Minibinder variants against a Larkinella periplasmic heavy metal sensor

The site on the periplasmic heavy metal sensor from Larkinella posed a problem of mixed chemistry. Its mostly helical surface set leucine, isoleucine and phenylalanine among glutamines, serines and side chains of both charges. A binder covering such a surface displaces water from all of them, which is favorable for hydrocarbon but costly for any polar group left without a partner.

Target sequence: MTQSLRDLFLRRLNQAFWLGLLMMLAGWGAWRFSRLATPPPISRPTHRIDREFRQLHLQSIASLDSSVNLLRQALTAQESETVLLNLTEQVRQQTQAVSLLSLSDPSFTEANPTDTRTALLDQCLEFRQLLLRKSPTPALSQHLAVFQSEVRHLHYRVAGN

Starting minibinder, 91 residues: SNLILVRTVTIIVVLPDGGDPEDANSVRIDVYRDEDDDDEDPTATVKITLKPGGIIYRFQFSVPADDPDLREDVQAIAQRLADAFNAMQNA

Predicted complex (target, then binder):
């Protein structure tokens, strides 16, 4: 009975986690849909597609910021190492998506001597190593705060271009 | 309304040595027409799915789903994303 209740509880937490992710993706989809519901664009798809690369880029950064929030919340809630590693991998994958879209966005090709996108991927690896070494929660939280600050700075630079 | 798939373009980036193929980055571009679409007011819906991050993006265009200009634009999108994947692998 106690193990059955534990199994139900863990399934409830896992379901709540995946439902939260689904709701965030659904909210993203609904927000995108409402933007598409504005007056229809001019009939030439090329101009729309170039503008939509910029929108994809901005949305990838917003999704990354949300995933960092989930990881920070899980860290504060003292979730298991397995949960933290899964969220860390999700942050890494979304950082890769941001990097892809930064390279694809024609409006964001700037001469920057520091490649912030590569630095963000390196920070994901560093955080994973800190987590595996059982680093104290304050050190992990500080690392994520610095990472998220850089994500938000990237968001500002992309939105400004 | 029901969407009918007209075309799919998929780019899968092969991982460096030792990578799991199921973890490979991918971009999928699906082009749909509305089943109820008429000849006077055709539309095409383009869905882009990025594997990293699970990002799904949708566009609707006032052209037929088999429009040659749209086909060229979808191919141009796929090529830009393939170029970006290659740049990421070489970085």

None of these binders was made or assayed, and all structures and effects on binding are predictions. Each trial mutated the best design so far, called the incumbent, and was compared with it. The first incumbent, the starting design, could not be placed reliably on the target.

Trial 1. Let's talk about F59N. It was predicted to leave binding about the same. The mutation exchanged an aromatic ring on the binder's fourth strand for a small polar amide. Neither design had a dependable bound structure, so the tie said little about what this position needed. The starting design stayed.

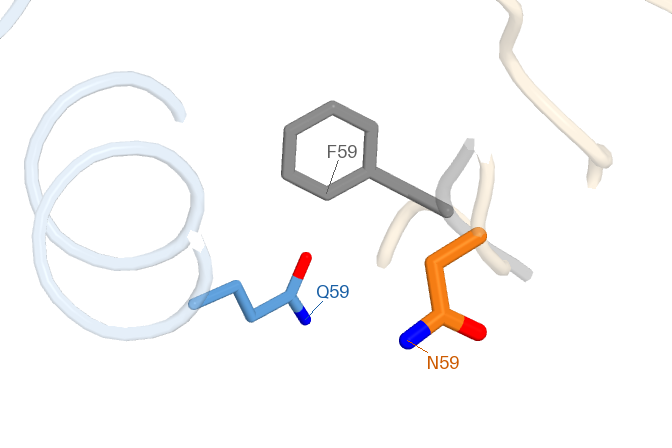
F59N near target Q59, with the old binder laid onto the new pose, the old side chain in gray, the new one in orange and the target residue in blue. Only one of the repeated predictions is pictured each time, with dashes for its possible hydrogen bonds; the discussion ignores those that don't recur across predictions.

Trial 2. Evaluated R80K. This binder was predicted to bind more weakly than the incumbent and was dropped. Lysine preserved the positive charge on the binder's helix but lacked arginine's flat guanidinium group, which can donate several hydrogen bonds at once. That may have mattered, although both poses were too uncertain to identify a lost interaction.

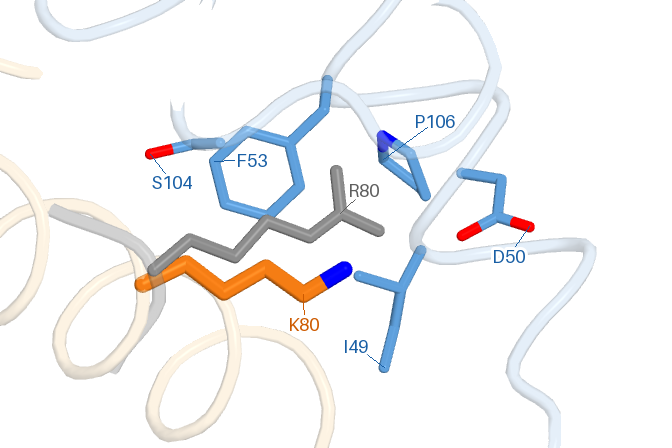
R80K with target I49, D50, F53, S104 and P106, the old binder overlaid on the new pose.

Trial 3. The Y57L+F59Y+A84Y variant showed reduced predicted binding. On the fourth strand, one ring gave way to leucine and another gained a hydroxyl, while a methyl group on the helix became a bulky phenol. With the docking unresolved and the mutations made together, none could be blamed individually. All were discarded.

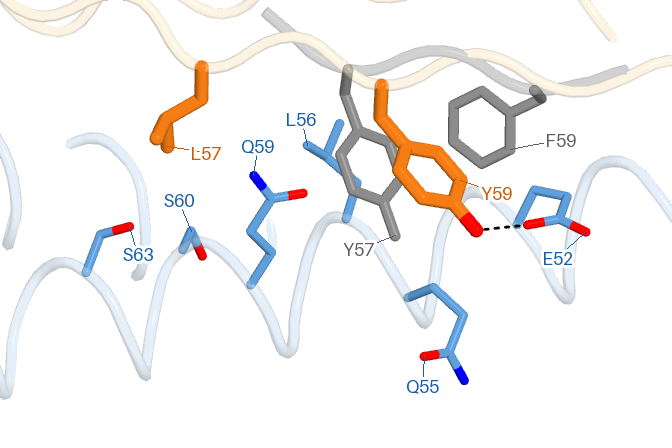
Y57L and F59Y with target E52, Q55, L56, Q59, S60 and S63, the old binder overlaid on the new pose.

Trial 4. Next came I55L, which made no appreciable difference to computed binding. This fourth-strand mutation moved a branch point while conserving size and hydrophobicity. The binder's placement remained uncertain, leaving no contacts to interpret, and isoleucine was retained.

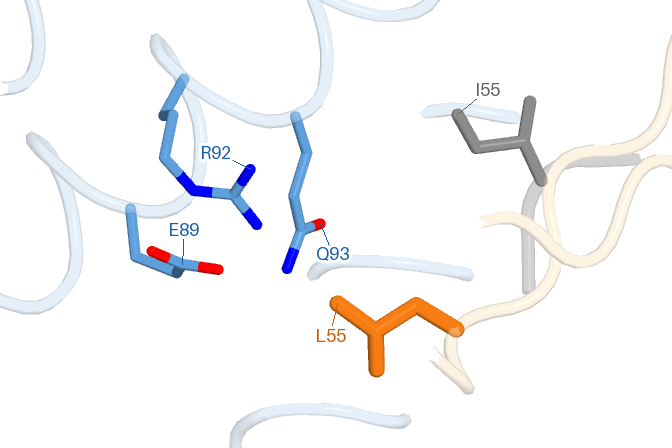
I55L with target E89, R92 and Q93, the old binder overlaid on the new pose.

Trial 5. Evaluated A84F. This binder was expected to bind more weakly than the incumbent and was set aside. As in trial 3, an aromatic ring replaced this helical alanine, but here it was the only mutation. Limited room was a plausible explanation, though there was no trustworthy pose to confirm crowding.

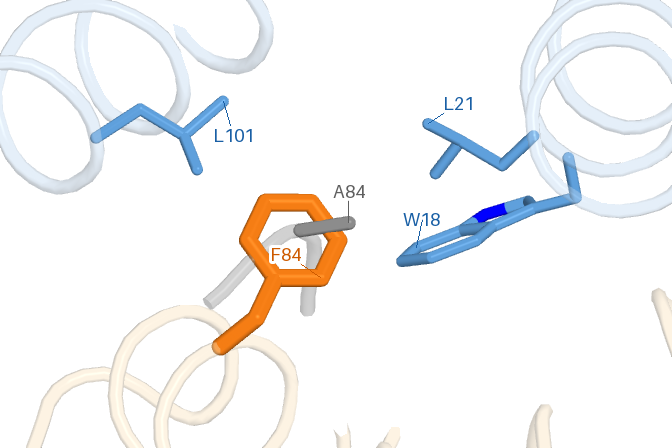
A84F with target W18, L21 and L101, the old binder overlaid on the new pose.

Trial 6. The D69K variant showed essentially unchanged predicted binding. Reversing this charge on the binder's helix left the complex as poorly defined as before, so the result could not be tied to any target partner. The starting design remained the incumbent.

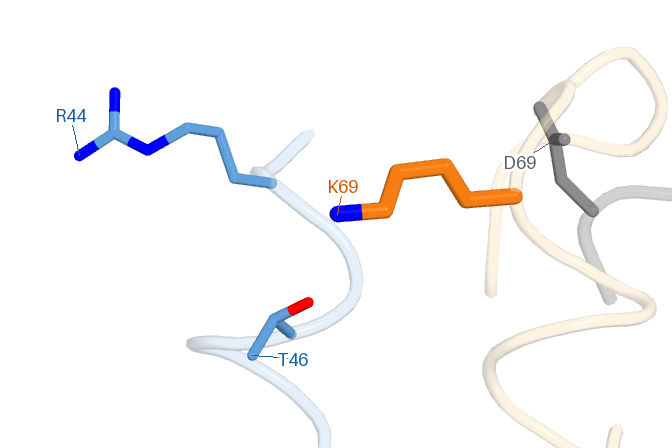
D69K with target R44 and T46.

Trial 7. Let's talk about I77L. It helped predicted binding greatly. The binder now took up a defined position, with L77 on its helix resting against target I49 and F53. Since leucine and isoleucine are isomers, shape was the likely cause. Leucine branches farther from the backbone, which may have fitted this hydrophobic pair better, and it also tends to favor helices. The variant became the incumbent.

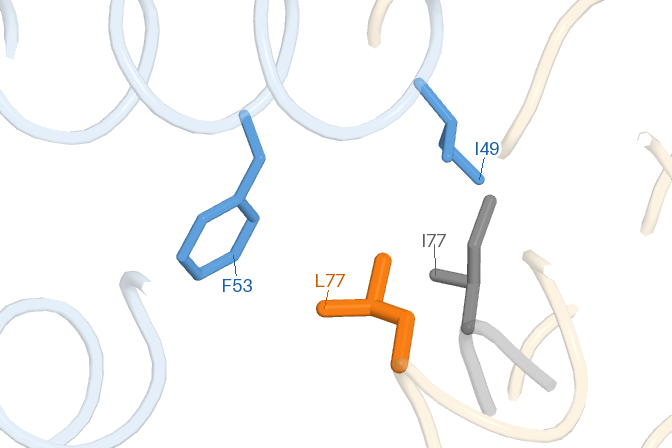
I77L with target I49 and F53.

Trial 8. Evaluated P52F. This binder was predicted to bind more strongly than the incumbent. Proline on the third strand had touched only target Q96, whereas phenylalanine also reached target L100. Elsewhere, binder V63 gained contact with target R48, and binder Y57 lost its hydrogen bond to target Q96. The added nonpolar burial plausibly outweighed that loss. P52F was carried forward with I77L.

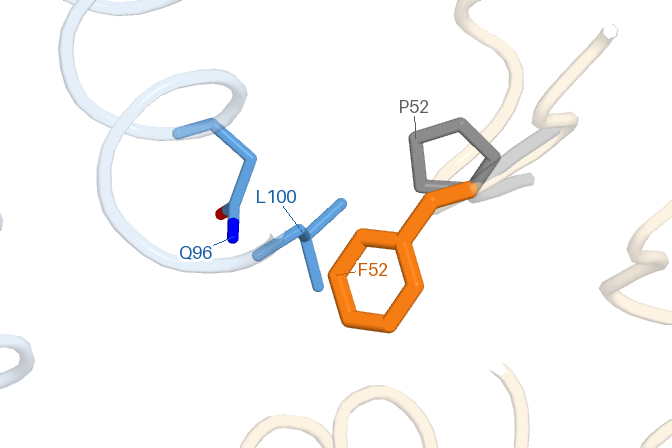
P52F with target Q96 and L100.

Trial 9. The A24Y+S62E+M88E variant showed about the same computed binding and was not kept. Binder loop position 24 made no lasting target contact in either form, and strand position 62 only grazed target E52 before and after. On the helix, M88 had lain against target S99, L100, L103 and R117. Glutamate still touched both leucines, while forming a hydrogen bond to S99 and a salt bridge with R117. The cost of stripping water from a carboxylate may have offset these bonds, although the mutation was not tried alone.

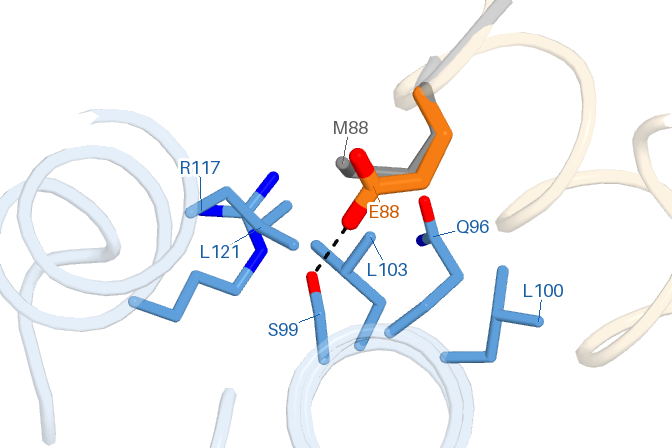
M88E with target Q96, S99, L100, L103, R117 and L121, the old binder overlaid on the new pose.

Trial 10. Next came V14P+S62E+F85M, which helped predicted binding. Binder loop position 14 had no steady target contact as either residue, and E62 merely brushed target E52, as serine had. On the helix, M85 met target L100 just as phenylalanine had. Binder I48 lost contact with target F53, and binder M88 with target L100. These contacts did not explain the gain. Proline might have stiffened the loop, or flexible methionine might have fitted more easily, but no mutation was isolated. All three passed into the new incumbent.

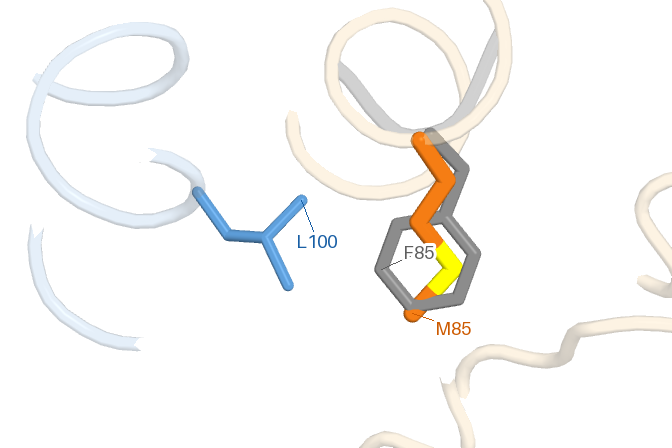
F85M with target L100.

Trial 11. Evaluated D73E. This binder was expected to bind about as strongly as the incumbent. The longer acid on the helix preserved the hydrogen bond to target H47 and the contacts with H47 and I49, suggesting that either carboxylate could serve. Binder V63 parted from target R48, and binder D69 from target H47, without evident net cost. Aspartate stayed.

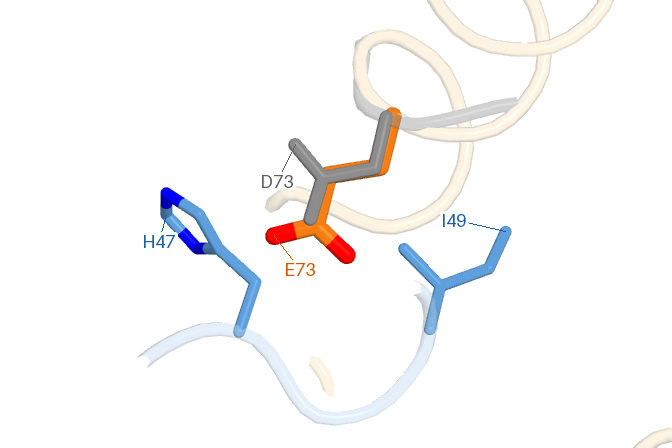
D73E with target H47 and I49.

Trial 12. The D69E variant showed little change in modelled binding. Aspartate had leaned against target H47, whereas glutamate formed a hydrogen bond to it. Binder V63 again lost target R48. A hydrogen bond to a loop residue may do little more than replace one to water, which could account for the tie. The incumbent stood.

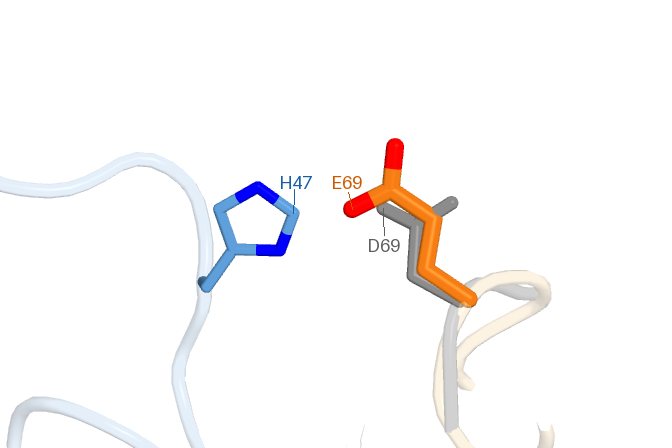
D69E with target H47, the old binder overlaid on the new pose.

Trial 13. Let's talk about F59Y. It did not noticeably change predicted binding. Tyrosine covered target L56 and L101 as phenylalanine had. Target Q96 gained a backbone hydrogen bond with binder F52 and a hydrogen bond with binder Y57, while binder M88 traded target R117 for L100. The shared ring probably supplied what mattered at this position, and the mutation was not adopted.

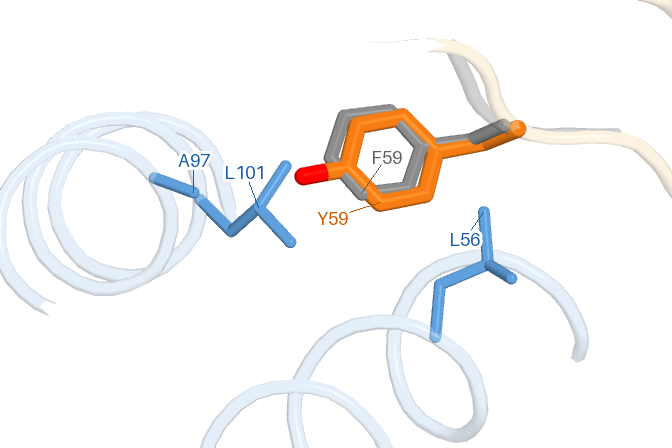
F59Y with target L56, A97 and L101.

Trial 14. Evaluated A87E. This binder was computed to bind about as well as the incumbent. Alanine on the helix had scarcely reached target T114, while glutamate lay along target R117 and formed a salt bridge with it. Binder Y57 gained a hydrogen bond to target Q96, and target L100 gained binder M88 as a neighbor but lost binder A84. As in trial 9, pairing with this arginine brought no net benefit, perhaps because water already stabilized both charges. Alanine was retained.

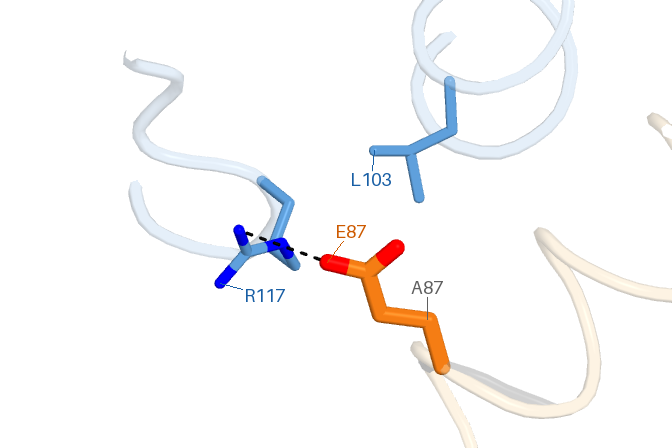
A87E with target L103 and R117.

Trial 15. The F52R+Y57R+D73N variant showed sharply reduced predicted binding and was rejected. Binder R52 lost target L100 and hardly reached Q96. Binder R57 kept target A97 but gave up Q93 and Q96. Binder N73 still touched target I49 but lost both its contact and its hydrogen bond with H47, which also separated from binder D69. New contacts from binder M88 to target Q96 and L100 evidently did not compensate. Replacing two rings with strongly hydrated cations and neutralizing the histidine's partner could each have hurt, but their shares could not be separated.

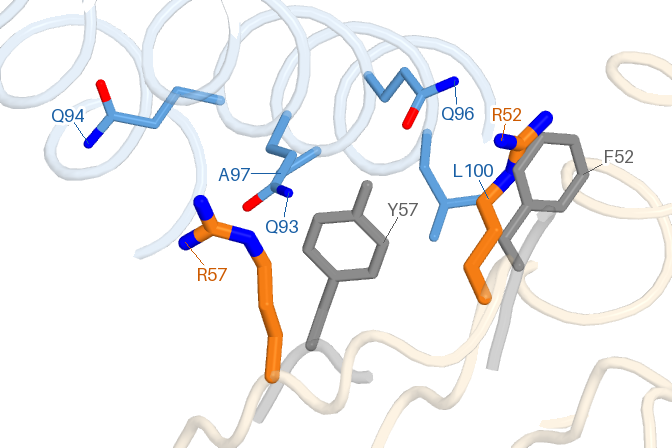
F52R and Y57R with target Q93, Q94, Q96, A97 and L100.

The best design overall was the incumbent from trial 10, carrying V14P+P52F+S62E+I77L+F85M. It was predicted to bind far better than the start, and its interface was modelled with confidence.

Final sequence: SNLILVRTVTIIVPLPDGGDPEDANSVRIDVYRDEDDDDEDPTATVKITLKFGGIIYRFQFEVPADDPDLREDVQALAQRLADAMNAMQNA

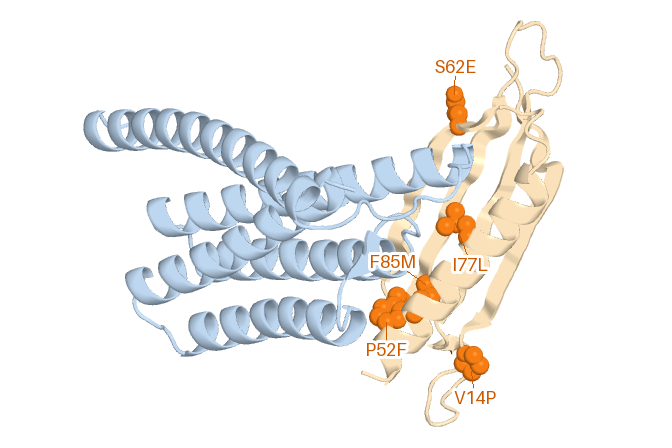
The whole final complex, with the target in pale blue, the binder in pale orange and the side chains that differ from the start as orange spheres.

Against this target, the predictions favored well-fitted hydrophobic side chains. The clearest preferences were leucine at binder position 77, against target I49 and F53, and phenylalanine at binder position 52, against target Q96 and L100. Along the binder's fourth strand, I55 and Y57 together covered target Q93, Q96 and A97. Position 59 met target L56 and L101 about equally well as phenylalanine or tyrosine, and binder F61, V63 and P64 extended the interface over target E52, I49 and R48. On the binder's helix, L81 touched target F53 and S104, while A84, M85 and M88 together covered target L100 and L103. Several of these positions were never varied, so their support was structural only.

Polar contacts completed the modelled interface. Either acid at binder position 73 suited target H47. Binder R80 formed a salt bridge with target D50 and hydrogen bonds with target S104, a possible reason why lysine fared worse. The predictions favored keeping that arginine and avoiding an aromatic ring at binder position 84, although both comparisons came from uncertain poses. They strongly disfavored arginines at binder positions 52 and 57 combined with loss of the acid at 73, and they gave no clear reward for extra salt bridges to target R117 or another hydrogen bond to target H47.